The target is a Death-on-curing family protein from Bacillota.

Target sequence: MTRYLTPEEIIAINLQVIREFSPNEQAGVRAPELLDSALNRPRQSVFGQDAYPTIYDKAAALFESLVQNHPFHNANKRTAFLALLQFLSYNGYTFMMEPKQAEDFVVDVVNHKYAFEEIVGALRRHAGRR

Starting nanobody, numbered sequentially along the chain: QVQLQESGGGLVQAGGSLRLSCAASAALFSTSYMGWYRQAPGKERAAAAAATTDGRTLAADSVKGRFTISRDNAKNTVYLQMNSLKPEDTAVYYCAAERVENPGRKYWGQGTQVTVSS

Here is the predicted structure of the unmutated complex.
């Protein structure tokens, strides 16, 4: 059974990130529909078939949409990355990537340097079951 | 207001091919699963193929290996390539969109007739 993030949980992550790392920036949701899109994407199904069947698929879908949709006023990259870590943790996975490598990875996803399947591949390589 | 417009239907002999197109408004296309549904005479409308926003595809068992859905994000258009057509593929084919942020609500095109003769 997959444990998904709620809107309240991800908004809380954004508020925490702003408070800790950029307290002078505006916190909170800029575009509620874009947040809803990102949170719903991992759940998508057609014909009773899950479009994102693995935890890696779901995590990649969540992360890519949060990073690229820009649903928050500020701290979208850091919020998206922490949401990715929280989603993986809720579902029994630990993400292990060197901090500089993780920073570069996030930036590359922001800049559309990865196809979706490449993001999934990176998660398979760097996230393991606990 | 027309948000989805199908084209490319017609009459084809069994074993033949057709390519359907569906042009969508940019606003609807960018946030939606795009899909093709079909309704044969006297039957319920049924899903045939779908594509996620990131290019993953899903197909009904009855058309796997014969129908291929694809999307062209630059043209806001989704295609259905139908190969090895059979008389039982005769139906009105509808383009559909379902916004990721609003699941359960579909937008429908007007439909295009595909007739496969034996």
């Amino acid at each position: 059974m997959t444990r998904y993030l709620t809107p309240e949980e991800i908004i809380a992550i954004n508020l925490q990130v702003i408070r800790e790392f950029s307290p002078n920036e505006q916190a909170g949701v800029r575009a509620p529909e874009l947040l809803d899109s990102a949170l719903n994407r991992p759940r998508q199904s057609v014909f009773g078939q899950d479009a994102y069947p693995t935890i890696y698929d779901k995590a990649a879908a969540l992360f890519e949409s949060l990073v690229q949709n820009h649903p928050f006023h500020n701290a979208n990259k850091r919020t998206a990355f922490l949401a990715l870590l929280q989603f993986l943790s809720y579902n029994g996975y630990t993400f292990m990537m060197e901090p500089k490598q993780a920073e570069d990875f996030v930036v590359d996803v922001v800049n559309h340097k990865y196809a979706f399947e490449e993001i999934v591949g990176a998660l398979r390589r760097h996230a393991g079951r606990r | 207001q027309v948000q989805l417009q199908e084209s490319g239907g017609g009459l084809v002999q069994a074993g033949g091919s057709l390519r359907l197109s569906c042009a969508a408004s940019a606003a609807l296309f960018s946030t939606s699963y795009m899909g093709w549904y079909r309704q044969a005479p006297g039957k319920e409308r049924a899903a045939a193929a779908a594509a996620t926003t990131d290019g993953r595809t899903l197909a009904a068992d009855s058309v796997k290996g014969r129908f291929t859905i694809s999307r062209d994000n630059a043209k806001n258009t989704v295609y259905l390539q139908m190969n090895s057509l059979k008389p039982e593929d005769t139906a009105v084919y509808y383009c559909a969109a379902e916004r990721v942020e609003n699941p359960g609500r579909k937008y429908w095109g007007q439909g295009t007739q595909v007739t496969v003769s034996s």

Each reported effect rests on how a computer model judges the interface, so structures and outcomes alike are predicted, not measured.

The first mutant, Arg56Met in the binder's CDR2, is predicted to be very harmful. Arg56 forms salt bridges with the target's Asp57 and Glu117, hydrogen bonds to the backbone of Ala51, and lies against Tyr52 and Phe116. Methionine is long and flexible but uncharged, and the mutant has no reliable modelled pose. The two acidic partners probably need a positive charge between them. The starting design remains the baseline.

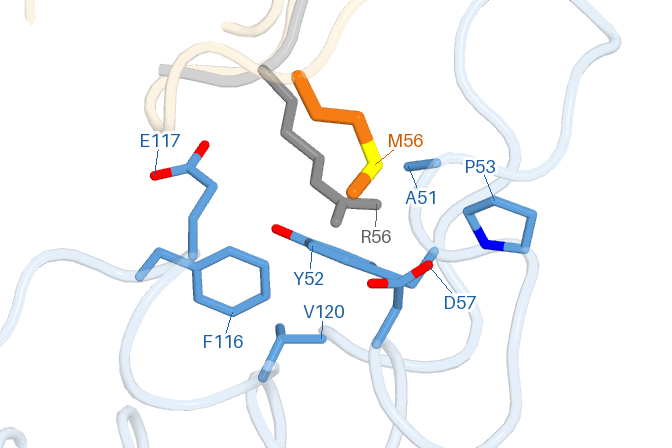
Arg56Met near target Ala51, Tyr52, Asp57, Phe116 and Glu117, with the old side chain in gray, the new one in orange and the target's residues in blue. The close-ups each come from a single predicted structure, whose polar contacts are dashed; the discussion ignores those that don't recur across predictions.

Leu58Phe, also in CDR2, is expected to enhance affinity greatly. Leucine rests on the target's Val46, Phe47 and Ala51, and phenylalanine keeps these partners while reaching Gln49. The binder's framework Tyr37 now meets target Phe47, although Ala50 leaves Val46 and Arg56 leaves Phe116. A broad, flat ring seems to cover this largely nonpolar loop better. This mutant becomes the baseline.

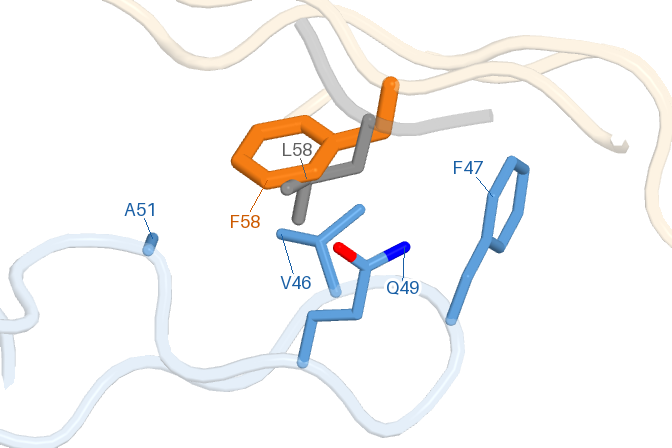
Leu58Phe beside target Val46, Phe47, Gln49 and Ala51.

In CDR3, Glu101Lys comes out far behind in the prediction. Glu101 lies against the target's Asp36 and Ser37 and close to Glu33, so a positive charge might look like a natural fit. Yet the model cannot place the lysine mutant with confidence, and the contacts do not explain why. Nearby charges alone are a poor guide here, and Glu101 stays.

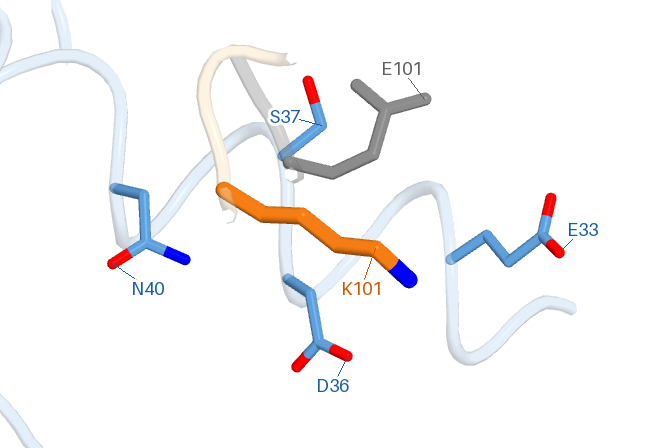
Glu101Lys beside target Glu33, Asp36, Ser37 and Asn40.

Arg56Val is predicted to impair binding severely. A short, branched hydrocarbon can supply neither arginine's salt bridges to target Asp57 and Glu117 nor its hydrogen bond to the Ala51 backbone, and again no dependable pose emerges. With long and short nonpolar side chains faring alike, arginine's charged tip is the likely essential feature.

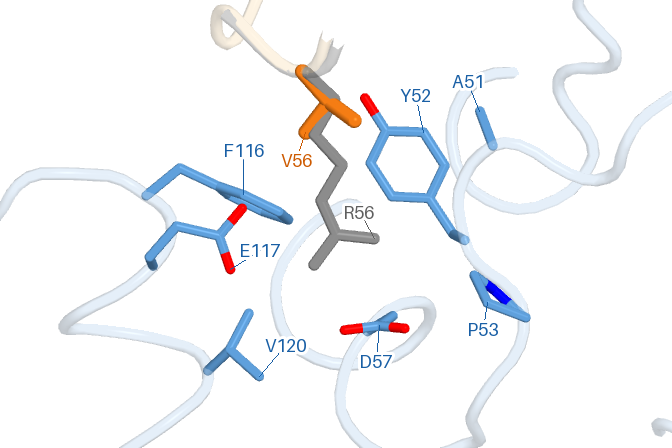
Arg56Val, laid onto the baseline's pose, near target Ala51, Tyr52, Asp57, Phe116 and Glu117.

The CDR2 replacement Thr52Asn is expected to reduce affinity sharply. Threonine only grazes the target's Gln44, Val46, Ala51 and Tyr52, whereas asparagine hydrogen bonds to Gln44 and Tyr52. Meanwhile the binder's Tyr33 loses Gln44, and Arg56 regains Phe116. New hydrogen bonds need not be a net gain, since polar groups must give up water to form them. Threonine may also help shape the loop, and it is retained.

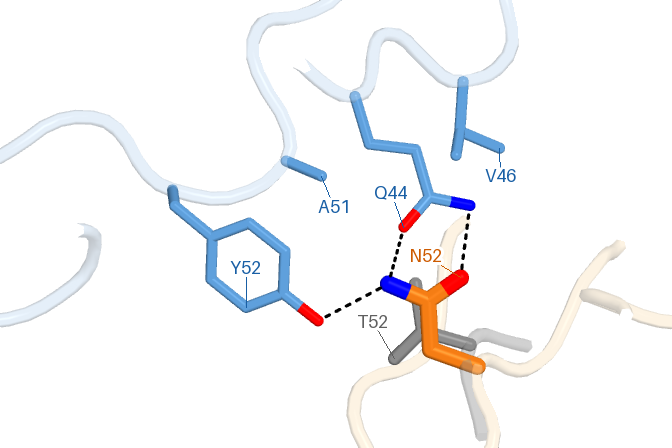
Thr52Asn among target Gln44, Val46, Ala51 and Tyr52.

In CDR1, Tyr33His is predicted to be strongly harmful. Tyrosine spans the target's Gln44 and Val46, but the smaller, more polar histidine touches only Val46. The binder's Val100 also loses its packing against target Ser37 and Asn40. The larger ring may help seat the nanobody as a whole, and the baseline keeps it.

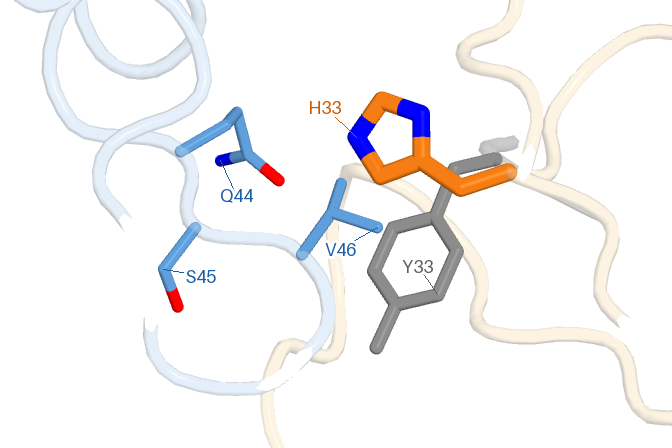
Tyr33His next to target Gln44, Ser45 and Val46.

Tyr33Ser falls far behind the baseline in the prediction. Serine trades the ring's packing for hydrogen bonds to target Gln44 and the Ser45 backbone. The binder settles differently, with Thr52 and Thr53 engaging Gln44 and Ala50 touching Val46, while Asp54 stops packing against target Tyr52 and Phe116. The added polar contacts apparently cannot make up for the missing bulk and the shift in CDR2.

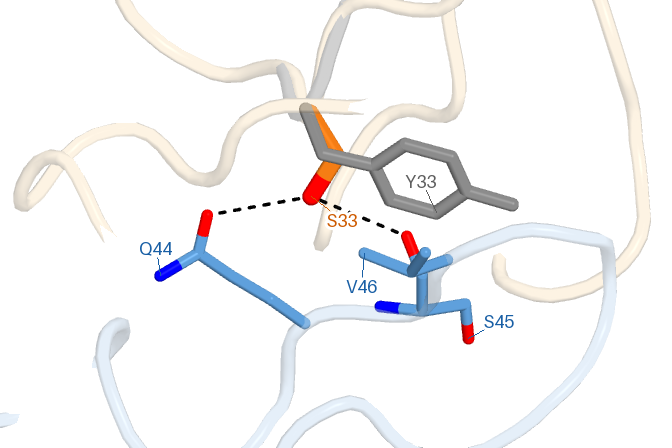
Tyr33Ser next to target Gln44, Ser45 and Val46, with the old binder laid onto the new pose.

Pro103Ile, in CDR3, is predicted to impair binding. Proline just brushes the target's Asn40, while isoleucine presses against both Asn40 and Gln44, so the amount of contact does not account for the result. Proline may be useful for restraining the loop, or these polar amides may be poor partners for a larger hydrocarbon. Pro103 stays.

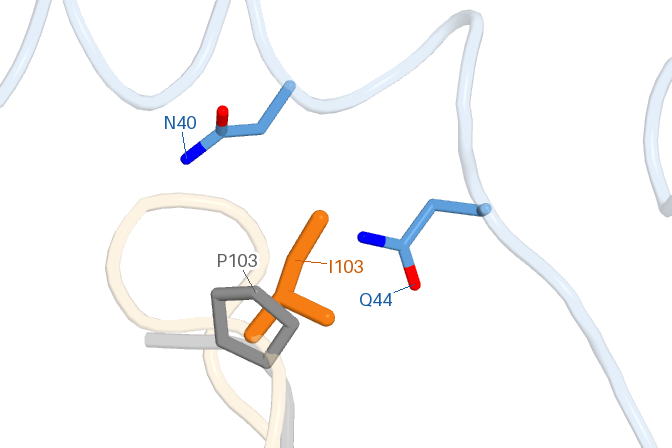
Pro103Ile beside target Asn40 and Gln44.

Back in CDR2, Asp54Tyr is expected to reduce affinity drastically. Asp54 makes a salt bridge with the target's Arg41, hydrogen bonds to Tyr52, and fits against Tyr52 and Phe116, despite the like charge of Glu117 nearby. The tyrosine mutant yields no trustworthy pose. It gives up the negative charge, and its ring may be too large for the space.

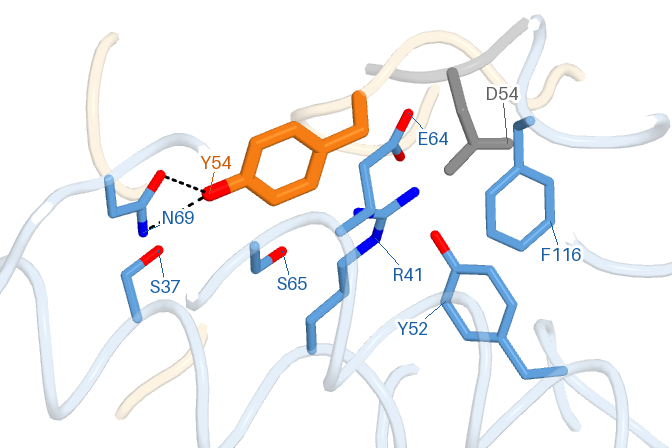
Asp54Tyr among target Arg41, Tyr52, Glu64, Ser65 and Phe116.

Phe58Trp is predicted to be markedly harmful. Tryptophan still contacts the target's Val46, Phe47 and Ala51 but misses Gln49. The binder's Tyr37 also parts from Phe47, and Tyr33 from Gln44, though Asp54 packs closer to Arg41. The double ring probably fits this loop less well, so aromatic character alone is not enough. Phe58 is kept.

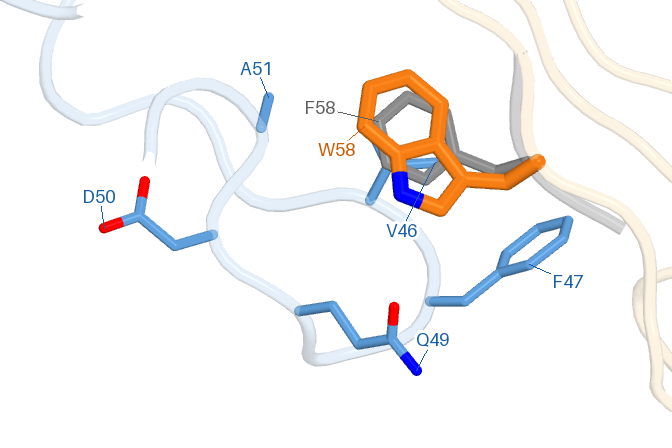
Phe58Trp against target Val46, Phe47, Gln49 and Ala51.

Asp54Ile comes out behind in the prediction, though by less than tyrosine at this position. Isoleucine nestles among the target's Arg41, Tyr52, Ala61, Glu64 and Phe116, but cannot form aspartate's salt bridge or hydrogen bond. The binder's Thr53 and Thr52 pick up hydrogen bonds to target Arg41 and Tyr52, respectively, which may soften the loss. Both replacements suggest that a compact acid suits this site best.

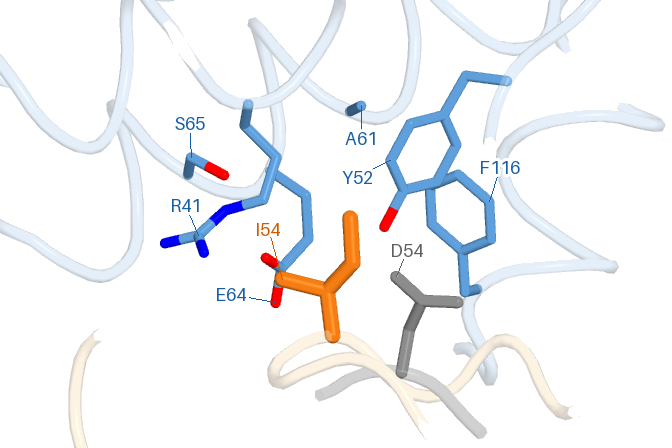
Asp54Ile among target Arg41, Tyr52, Ala61, Glu64 and Phe116.

Tyr33Val is predicted to impair binding substantially. Valine holds on to target Gln44 but loses Val46. As with serine, the binder's Thr52 and Thr53 engage Gln44 while Asp54 loses its packing on target Tyr52 and Phe116, and here Tyr37 also leaves Phe47. Smaller side chains at position 33, whether polar or not, seem unable to support the baseline's arrangement.

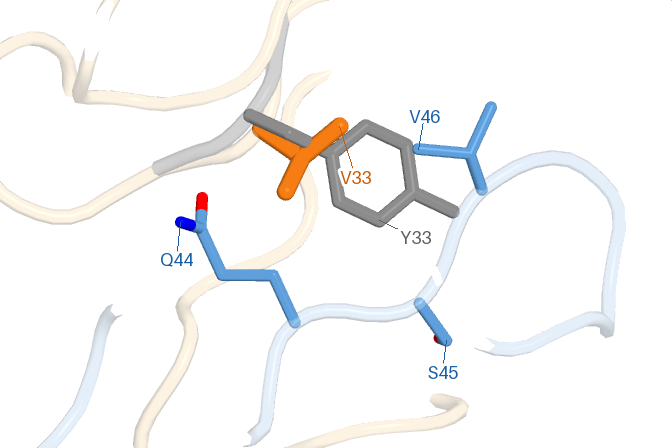
Tyr33Val next to target Gln44, Ser45 and Val46, with the old binder laid onto the new pose.

Thr31Ser, in CDR1, is predicted to be harmless, leaving binding about the same. Neither side chain makes a lasting contact with the target, so removing a methyl group plausibly matters little. The baseline keeps Thr31.

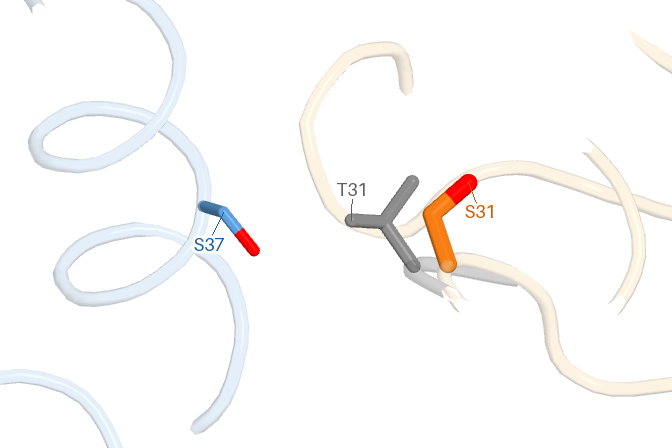
Thr31Ser shown with target Ser37.

With Phe58Ile, affinity is expected to drop steeply. Isoleucine touches the target's Val46, Phe47 and Gln49 but loses Ala51, and a new contact between binder Val100 and target Gln44 does not compensate. Since isoleucine reaches Gln49 and still fares poorly, that contact alone cannot explain phenylalanine's advantage. Covering the whole patch seems more important.

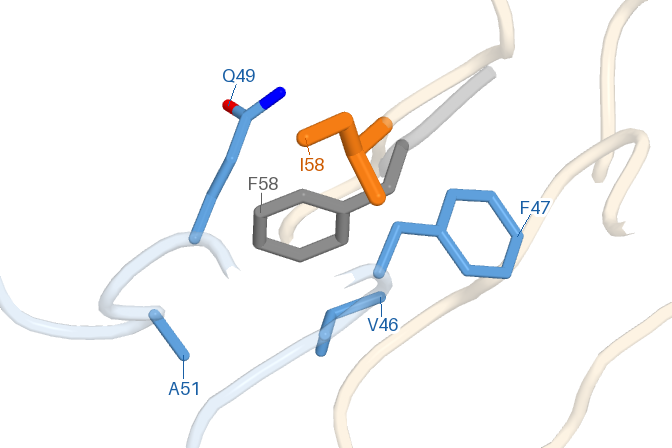
Phe58Ile against target Val46, Phe47, Gln49 and Ala51.

Val100Ala, in CDR3, comes out ahead in the prediction. Valine leans on the target's Ser37, Asn40 and Arg41, and its backbone hydrogen bonds to Asn40. Alanine keeps that bond and the contacts with Ser37 and Arg41, while binder Pro103 takes over the packing on Asn40. The smaller side chain may let CDR3 settle more comfortably on this polar helix. Tyr33 loses target Gln44, which suggests that this contact is dispensable. The baseline is now Leu58Phe/Val100Ala.

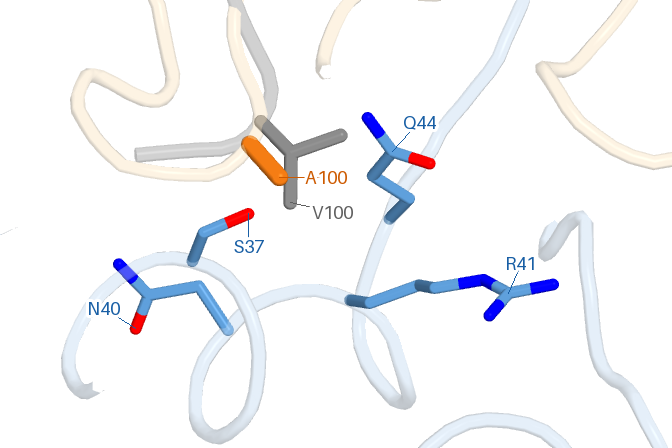
Val100Ala beside target Ser37, Asn40, Arg41 and Gln44.

The reversion Phe58Leu is predicted to be highly harmful. Leucine now reaches only the target's Val46 and Phe47, giving up Gln49 and Ala51. The binder's Tyr37 and Ala50 both lose Phe47, with Ala50 returning to Val46. Phenylalanine's advantage therefore holds with either valine or alanine at position 100, and it stays.

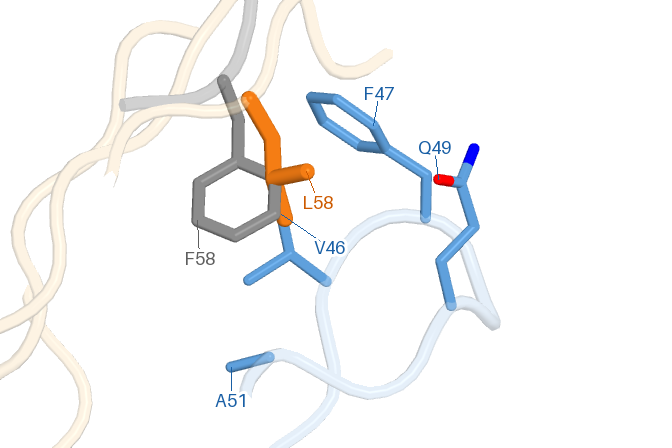
Phe58Leu against target Val46, Phe47, Gln49 and Ala51.

Thr52Gly is expected to reduce affinity considerably. Threonine's light touches on the target's Val46, Ala51 and Tyr52 disappear. The binder's Asp54 and Arg56 both stop packing on target Tyr52, although Arg56 gains Phe116 and Tyr33 gains Ala51. Glycine probably loosens the loop. Taken with the asparagine mutant, this suggests that threonine matters more for positioning its neighbors than for its own contacts.

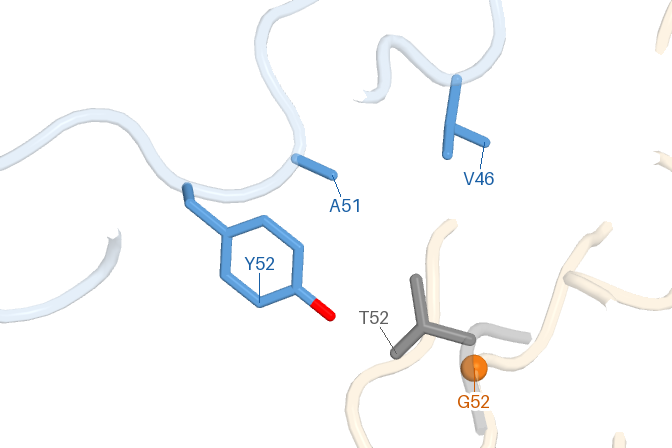
Thr52Gly near target Val46, Ala51 and Tyr52.

Glu101His is predicted to impair binding. Glutamate lies along the target's Asp36 and Ser37, whereas histidine touches only Asp36. The binder's Ala100 loses both Ser37 and its backbone hydrogen bond to Asn40, and Pro103 loses Asn40 too, while Tyr33 regains Gln44. CDR3 appears to loosen from the helix. Like the lysine mutant, this points to a preference for glutamate that simple charge matching would miss, and the baseline is unchanged.

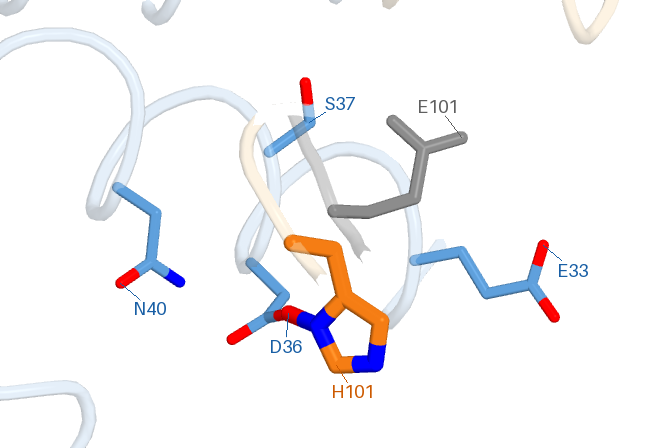
Glu101His beside target Glu33, Asp36, Ser37 and Asn40.

The best design overall is Leu58Phe/Val100Ala, which comes out far ahead of the starting nanobody in the prediction and has a confidently modelled interface.

Final sequence: QVQLQESGGGLVQAGGSLRLSCAASAALFSTSYMGWYRQAPGKERAAAAAATTDGRTFAADSVKGRFTISRDNAKNTVYLQMNSLKPEDTAVYYCAAERAENPGRKYWGQGTQVTVSS

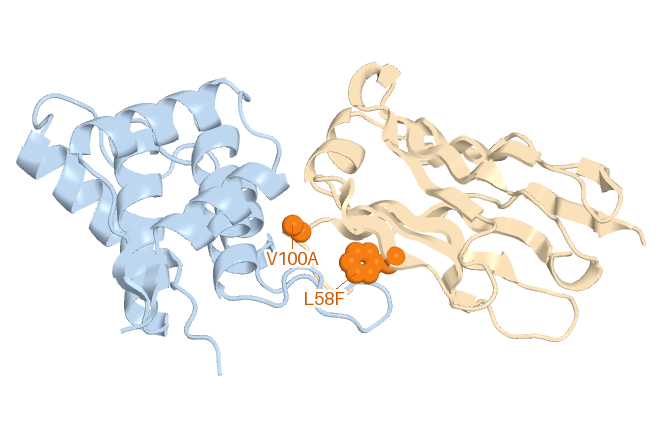
The whole final complex, with the target in pale blue, the binder in pale orange and the side chains of Leu58Phe/Val100Ala as orange spheres.

Against this target, the predictions favor a binder that pairs charged anchors with closely fitted aromatic packing. In CDR2, they favor arginine at position 56 to bridge the target's Asp57 and Glu117, and aspartate at 54 to meet Arg41 and Tyr52. Threonine at 52 appears to keep these anchors in place. Position 58 does best with phenylalanine, the only residue tried there that covers target Val46, Phe47, Gln49 and Ala51 together. The binder's Tyr37, Ala47 and Ala50 complete the packing around Phe47, and position 33 is best left as a tyrosine resting on Val46.

Along the target helix bearing Asp36, Ser37, Asn40 and Arg41, the predictions favor a small alanine at binder position 100, its backbone bonded to Asn40, together with glutamate at 101 and proline at 103. Position 31 tolerates serine. The changes to avoid are uncharged replacements for either CDR2 anchor, tryptophan or aliphatic side chains at 58, smaller residues at 33, and lysine or histidine at 101. Extra hydrogen bonds or added hydrophobic contact, as with Thr52Asn and Pro103Ile, are not in themselves enough to improve predicted binding.